The surface this binder covers is a mostly helical patch on Dps, a non-specific DNA-binding protein from Bacillales. Acidic and basic side chains lie there among exposed aromatic rings, and the 90-residue minibinder meets them with its third and fourth helices. All structures and binding effects described here are computed, and none has been measured.

Target sequence: MAKRQTANIKGTSAKNMEKELNEQLANLHVLYIKLHNYHWYIKGQHFFSLHEKFEEMYDKVKGHIDEYAEQMLVVQVKPLATMKDYLQVATIDEATGNKSEEEMVKDLSEDLQRMSADLYEVMEQLEDKQAMSLADAIQEIARDFQKDDWMLRAYLDKE

Starting binder sequence: MSQEEAERAIREETRKALAKAEDIIEGGGVTPEELIAQALKAAKLAKEYDYETYLYLNAIYWRVKNFHAEGLADRSFFKYVRDLLEKLLQ

Backbone model:
């Protein structure tokens, strides 16, 4: 157990971690674009509140993307940096078709639930490897997504 | 334990978490700490046998823990947790 410090992630475990970290980075980019799509195309009774909410969310996602990728570089894991690469590895879907307010909110809620679950698992693997700064950044993303999902589901309950 | 036995056990421990969330909503004696512990127990059981269910149970554990620590865990929040647990049992 001579190598418990985790400033550098190496070996076969590092390769699997690189894949998992980049899947989440890709998902953040897909979500970012999806939130813009929903922000631009939202219509209906709750337009003003949802229009503002989607913008608040993608502004936070923008900051998360930058912090997450920079923390990956700190631990010497290369972030993917092209849209082609993001779409090849992302595990959430792009926005499709015309959606009602309710359909947009349900789609986002499912994405946030999936992403926060994946992010907590990645965070826990990093804490086992003692990469604490990256794990903290990941936890902050997961916490924000759980708060946003709680609020989005409150919207669904009032329907 | 067999895969089938594990799946039954995971569902049973998840139902216990659901029952705790319901008790909290109705003002019973169950504490948020008891729900947190039950969600973690269910997650640990699922980890080797049903990885997808593990991921969602683990996220519920973190969610209740974090909301409770931040003072955000009110009745509306526990209804939300109930709904998440019900979805896993479908």
């Amino acid at each position: 157990m001579a190598k418990r410090q985790t400033a550098n992630i190496k070996g076969t475990s590092a390769k699997n971690m690189e894949k998992e970290l980049n899947e989440q980075l890709a998902n953040l980019h897909v979500l970012y674009i999806k939130l813009h799509n929903y922000h631009w195309y939202i219509k209906g009774q709750h337009f003003f509140s949802l229009h503002e909410k989607f913008e608040e969310m993608y502004d936070k996602v923008k900051g998360h993307i930058d912090e997450y990728a920079e923390q990956m570089l700190v631990v010497q894991v290369k972030p993917l940096a092209t849209m082609k690469d993001y779409l090849q590895v992302a595990t959430i879907d792009e926005a499709t078709g015309n959606k009602s307010e309710e359909e947009m909110v349900k789609d986002l809620s499912e994405d946030l639930q999936r992403m926060s679950a994946d992010l907590y698992e990645v965070m826990e693997q990093l804490e086992d490897k003692q990469a604490m700064s990256l794990a903290d950044a990941i936890q902050e993303i997961a916490r924000d997504f759980q708060k946003d999902d709680w609020m989005l589901r409150a919207y669904l309950d009032k329907e | 334990m067999s895969q089938e036995e594990a799946e039954r056990a995971i569902r049973e421990e998840t139902r216990k978490a659901l029952a705790k969330a319901e008790d909290i909503i109705e003002g019973g004696g169950v504490t948020p700490e008891e729900l947190i512990a039950q969600a973690l127990k269910a997650a640990k059981l699922a980890k080797e046998y049903d990885y997808e269910t593990y991921l969602y149970l683990n996220a519920i554990y973190w969610r209740v823990k974090n909301f409770h620590a931040e003072g955000l865990a009110d009745r509306s929040f526990f209804k939300y947790v109930r709904d998440l647990l019900e979805k896993l049992l479908q």

Each step mutates the binder and compares the result with the working design, the best one so far.

What does Ala59Lys do in the binder's third helix? It is expected to hurt badly. Alanine rests against the target's Ala117 while its backbone hydrogen-bonds to the target's Gln146. With lysine, no reliable bound arrangement emerges, perhaps because a long, charged side chain cannot fit where the helices come so close.

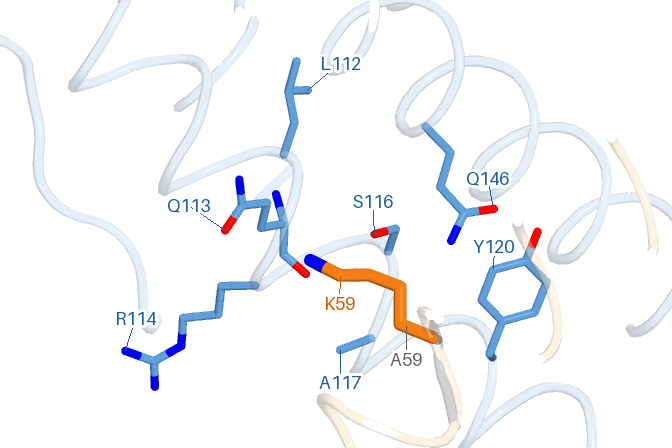
Ala59Lys overlaid on the working design's pose near target Gln113, Ala117 and Gln146, with the old side chain gray, the new one orange and target residues blue. Here and below, any dashes link polar atoms that lie close in one sampled model; the discussion ignores those that don't recur across predictions.

How does Tyr51Ser + Glu70Asp fare, shortening two side chains on that helix? Little change is expected, so the working design stays. Serine gives up tyrosine's hydrogen bond and packing with the target's Glu121. Aspartate keeps glutamate's salt bridge to target Arg143 but loses the one to Lys147. Binder Asn66 gains a hydrogen bond to Arg143, which may offset the losses.

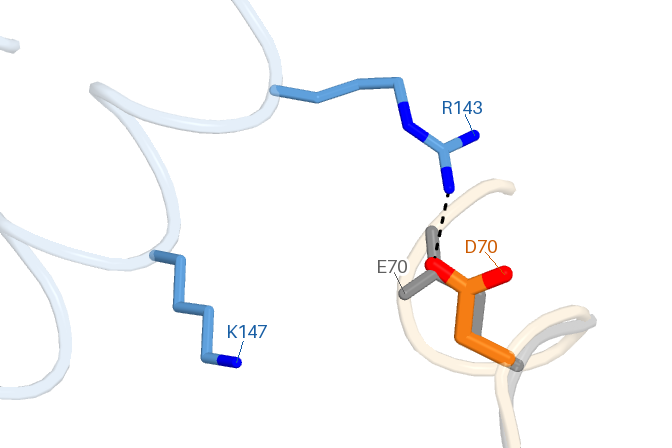
Glu70Asp beside target Arg143 and Lys147.

What about Asp74Trp, in a binder loop? The variant is far less likely to bind, by the model. Aspartate only grazes the target's Trp150, and with tryptophan the binder finds no dependable placement. So faint an original contact does not explain the result.

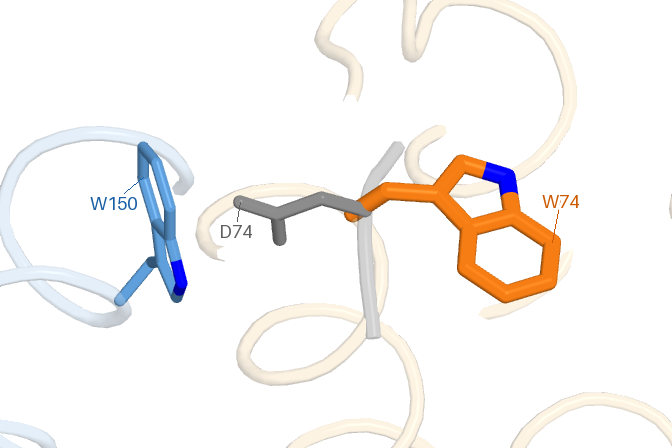
Asp74Trp overlaid on the working design's pose, near target Trp150.

Does Lys87Arg, in the fourth helix, make a difference? Predicted binding is about the same, and lysine stays. Lysine hydrogen-bonds to the target's Gln113, whereas arginine sits near the target's Arg153, another positive charge. Neither the lost bond nor the possible repulsion seems to count for much.

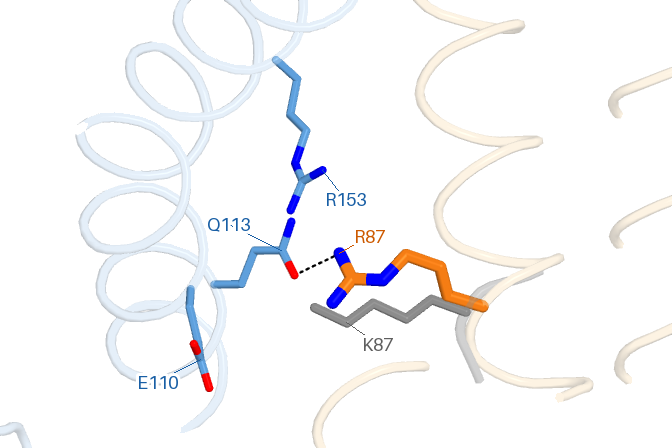
Lys87Arg with target Glu110, Gln113 and Arg153.

What follows from Leu55His + Asn66Tyr, both in the third helix? The pair is expected to hurt severely. Leucine lies against the target's Glu121, and asparagine hydrogen-bonds to target Tyr120 while touching Arg143. The variant has no trustworthy pose, and this step cannot tell us which mutation is responsible.

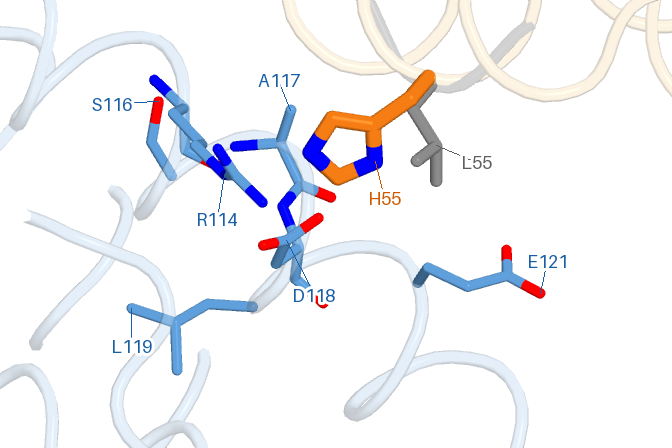
Leu55His overlaid on the working design's pose, near target Ala117, Asp118 and Glu121.

How does the interface take Trp62Met, midway along the same helix? By the model, binding becomes much less likely. Tryptophan covers the target's Tyr120 and Met123 and hydrogen-bonds to its Glu124. Methionine is hydrophobic too, but lacks both the flat ring and the donor, which may be why no convincing complex forms.

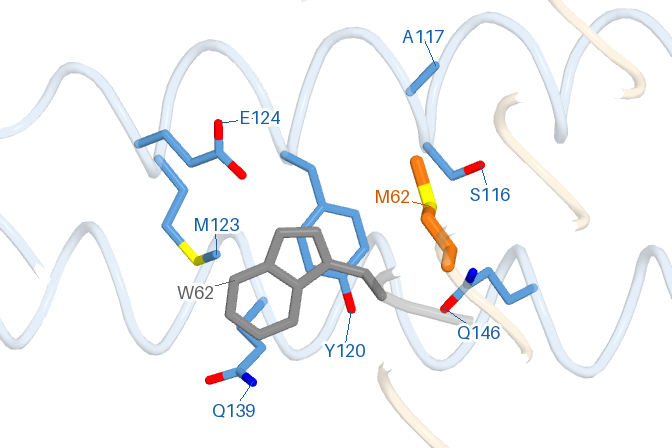
Trp62Met among target Tyr120, Met123 and Glu124.

What happens with Leu55His + Asn58His, a helical turn apart? A large loss of binding is expected. His55 trades leucine's contact with target Glu121 for contacts with Ala117 and Asp118, including a hydrogen bond to the latter. His58 keeps asparagine's hydrogen bond to target Glu124 and also leans on that residue. Elsewhere, binder Tyr51 reaches target Ile9 and binder Phe77 reaches target Trp150, while binder Tyr56 leaves target Arg114. These contacts do not explain the loss. Both variants containing His55 fare poorly, which casts suspicion on it without isolating it.

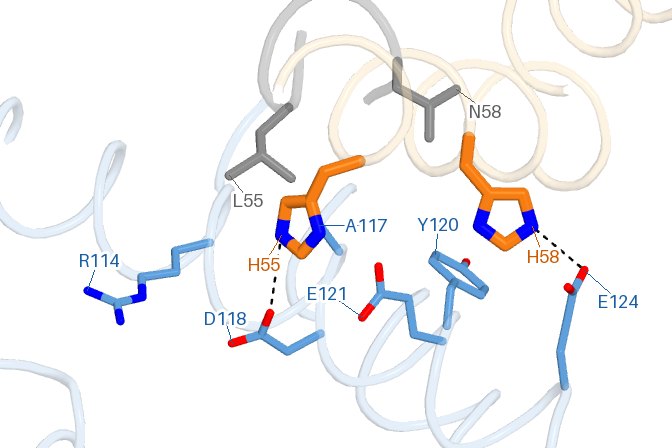
Leu55His + Asn58His facing target Ala117, Asp118, Glu121 and Glu124.

And Ala59Pro, a compact ring at the position facing target Ala117? This mutation is expected to hurt greatly. Proline preserves alanine's contacts with target Ala117 and Gln146, and binder Trp62 gains one with target Gln139. However, binder Tyr54 lets go of target Glu121, and binder Tyr56 of target Gln113. Proline lacks the backbone NH that a helix relies on, so it may distort this stretch and displace its neighbors.

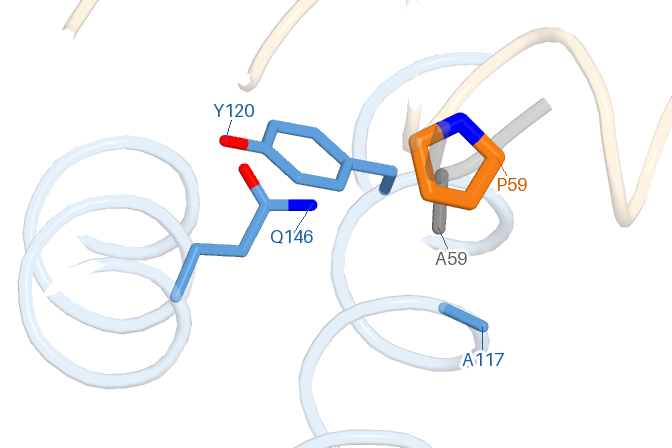
Ala59Pro near target Ala117, Tyr120 and Gln146.

What does Asn66Arg bring to the third helix? It leaves the design far less likely to bind, by the model, with no credible pose. Asparagine fits between the target's Tyr120 and Arg143. Since the earlier variant with tyrosine here also fares badly, bulk is a plausible cause, and arginine would add positive charge beside the target's Arg143 and Lys147.

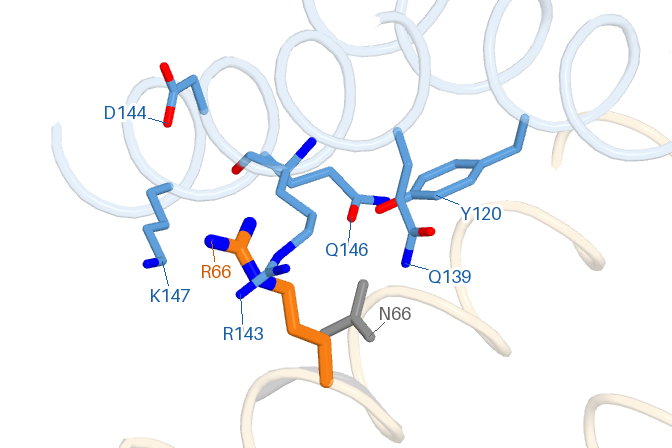
Asn66Arg overlaid on the working design's pose, near target Tyr120, Arg143 and Lys147.

How does the uncharged, polar Ala59Gln compare? It is expected to do considerable harm. Glutamine retains alanine's contacts and adds hydrogen bonds to the target's Ser116 and Gln113 backbone, while binder Arg63 bonds to the backbone of target Gln146. Yet binder Tyr56 loses target Arg114, and binder Lys87 loses target Gln113. Taken together, lysine, proline and glutamine suggest that this position needs a small, helix-friendly residue more than extra hydrogen bonds.

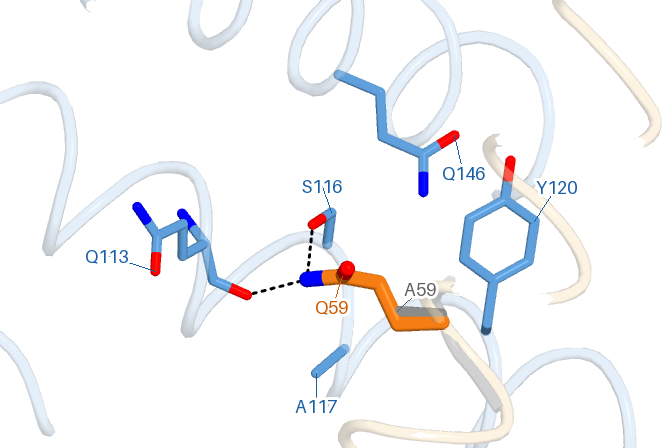
Ala59Gln with target Gln113, Ser116, Ala117 and Gln146.

What comes of Trp62Asn? Binding is much less likely, by the model, and the binder has no well-defined position. Asparagine can donate a hydrogen bond, but is probably too short to reach the target's Glu124 or cover its Tyr120 and Met123 as tryptophan does. Like methionine, it has no aromatic face.

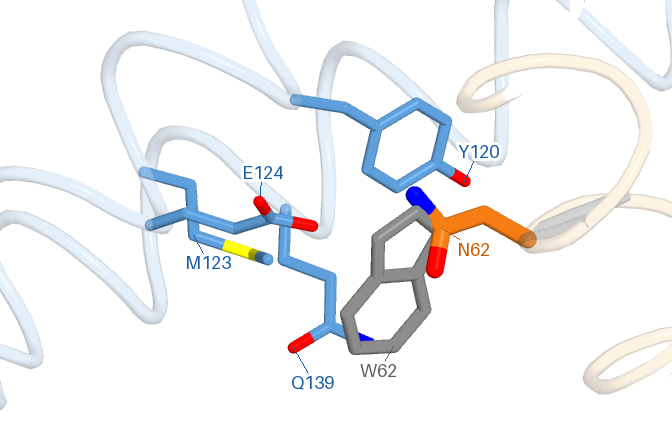
Trp62Asn overlaid on the working design's pose, near target Tyr120, Met123 and Glu124.

What is the effect of Tyr51Arg, early in the third helix? It is expected to help, and arginine enters the working design. Tyrosine's hydrogen bond and packing with target Glu121 become a salt bridge. Binder Ser76 gains a hydrogen bond to target Trp150, though the bonds from binder Tyr54 to Glu121 and binder Lys87 to target Gln113 disappear. The earlier serine variant suggests that the ring is dispensable, so the gain probably comes from charge pairing.

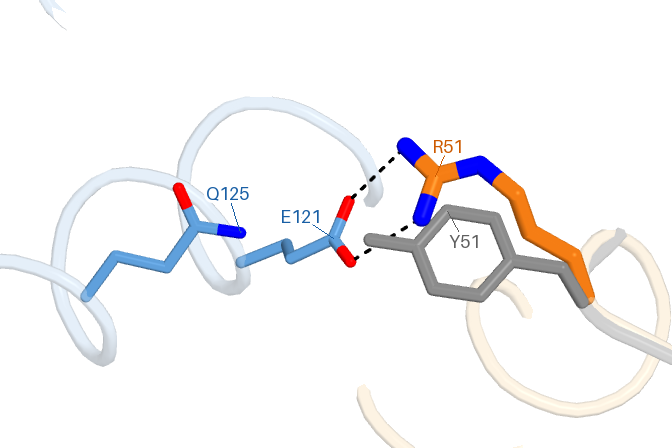
Tyr51Arg beside target Glu121 and Gln125.

Where does Leu55Ile + Glu70Asp lead? The combination is expected to hurt substantially and is set aside. Isoleucine touches target Ala117 instead of Glu121, aspartate again pairs with target Arg143 but not Lys147, and binder Ser76 loses its bond to target Trp150. Because Asp70 appears in an earlier neutral pair, isoleucine is the likelier cause, though it is not tested alone. Its branching near the backbone suits a helix less well than leucine's shape does.

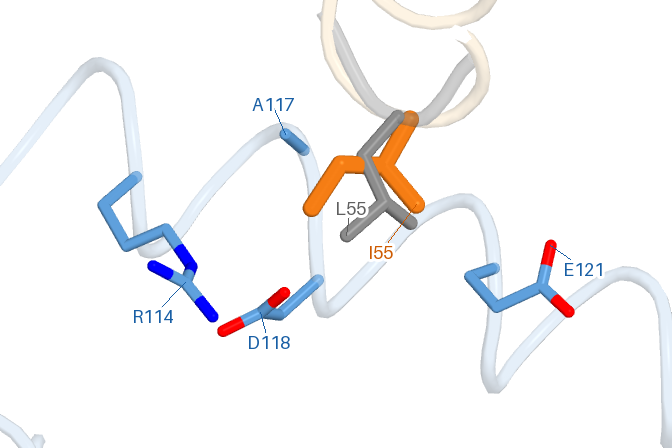
Leu55Ile among target Arg114, Ala117, Asp118 and Glu121.

What about Lys20Met + Trp62Tyr, in the first and third helices? This design is more likely to bind, by the model, and both mutations are carried forward. Neither residue at position 20 makes lasting contact with the target. Tyrosine keeps tryptophan's contacts with target Tyr120 and Met123 and its hydrogen bond to Glu124, and now also rests against that glutamate. Binder Ser76 loses its bond to target Trp150. A ring bearing a donor plausibly supplies what methionine and asparagine at position 62 cannot, but the gain belongs to the pair.

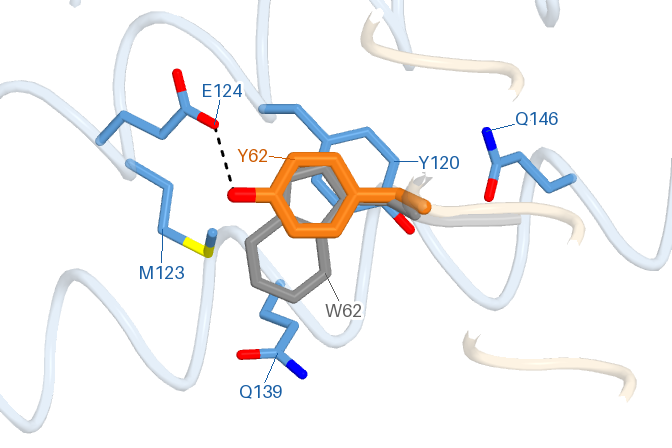
Trp62Tyr with target Tyr120, Met123 and Glu124.

What does Arg63Ala do, trimming a side chain in the third helix? It is expected to help a great deal and joins the working design. Arginine presses against the target's Gln146, which alanine only brushes. Meanwhile binder Tyr56 reaches target Ala117, binder Leu72 meets target Lys147, and binder Ser76 regains its bond to target Trp150. Removing a bulky side chain may let the surrounding surfaces settle closer together.

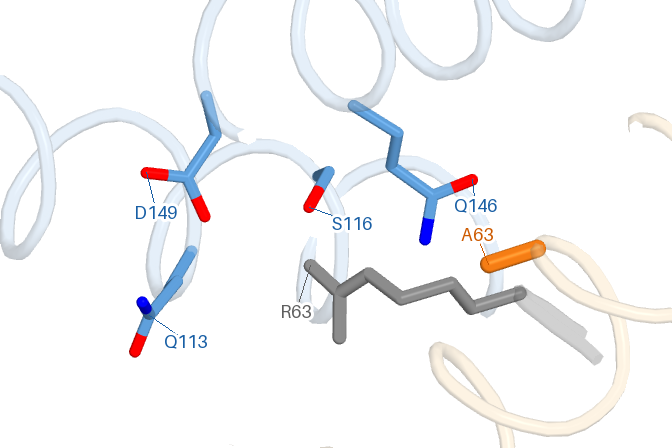
Arg63Ala near target Gln113, Ser116, Gln146 and Asp149.

Does Arg82Phe, in the fourth helix, change anything? No real difference is expected, so arginine remains. Neither side chain engages the target consistently, which fits the outcome, although binder Tyr56 slips away from target Ala117.

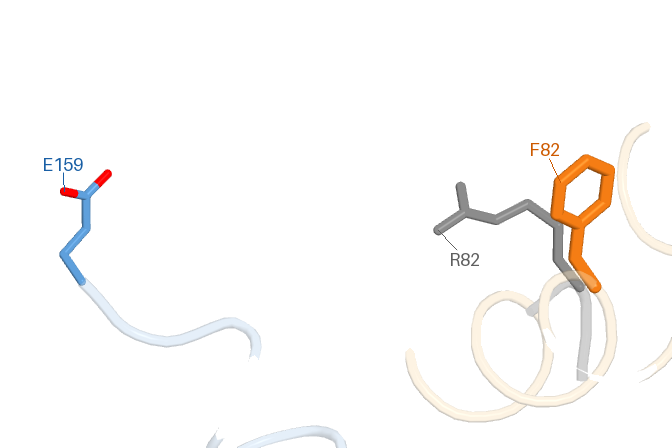
Arg82Phe shown with target Glu159.

How does Leu72Glu, in a binder loop, turn out? By the model, it is about as likely to bind, and the working design keeps leucine. Glutamate replaces leucine's contact with target Lys147 with salt bridges to Arg143 and Lys147. Binder Phe67 gains contact with Arg143 as binder Asn66 loses it, and binder Glu70 gives up its bridge to Lys147. The two glutamates may simply be sharing the same partners.

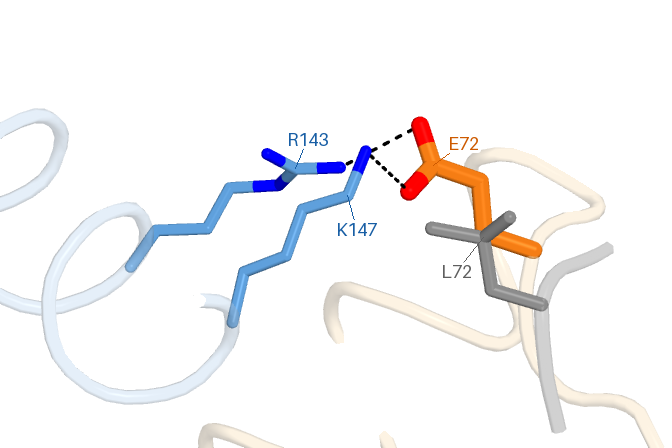
Leu72Glu beside target Arg143 and Lys147.

The best design overall carries Lys20Met + Tyr51Arg + Trp62Tyr + Arg63Ala. By the model, it is far more likely to bind than the starting design, and its interface is predicted with confidence.

Final binder sequence: MSQEEAERAIREETRKALAMAEDIIEGGGVTPEELIAQALKAAKLAKEYDRETYLYLNAIYYAVKNFHAEGLADRSFFKYVRDLLEKLLQ

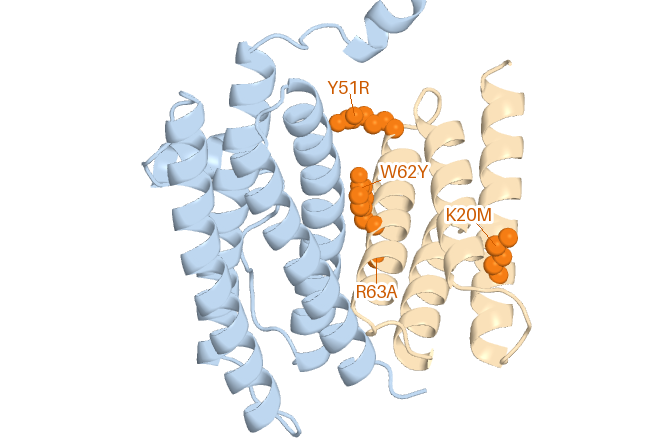
The whole final complex, with the target pale blue, the binder pale orange and the side chains that differ from the start as orange spheres.

What, then, does this target want from a binder? The predictions favor a third helix with small residues at its center: alanine at 59, opposite target Ala117, and alanine at 63, beside target Gln146. At binder position 62, they favor an aromatic ring with a hydrogen-bond donor, covering target Tyr120 and Met123 and reaching Glu124. They also favor arginine at 51 to pair with target Glu121, and keeping leucine at 55 and a compact asparagine at 66.

Around that core, binder Tyr54 and Asn58 hydrogen-bond to target Glu124, and binder Tyr56 lies across target Gln113, Arg114 and Ala117. Binder Phe67, Phe77 and Tyr80 gather around target Trp150, and binder Glu70 pairs with target Lys147. These contacts persist or appear in the best model, though most are not tested individually.

The predictions argue against long side chains or proline at binder position 59, losing the ring at 62, bulk at 63 or 66, tryptophan at 74 and, less certainly, histidine or isoleucine at 55. A close fit along the third helix appears to matter more than added hydrogen bonds, or than further salt bridges to target residues that already have a partner.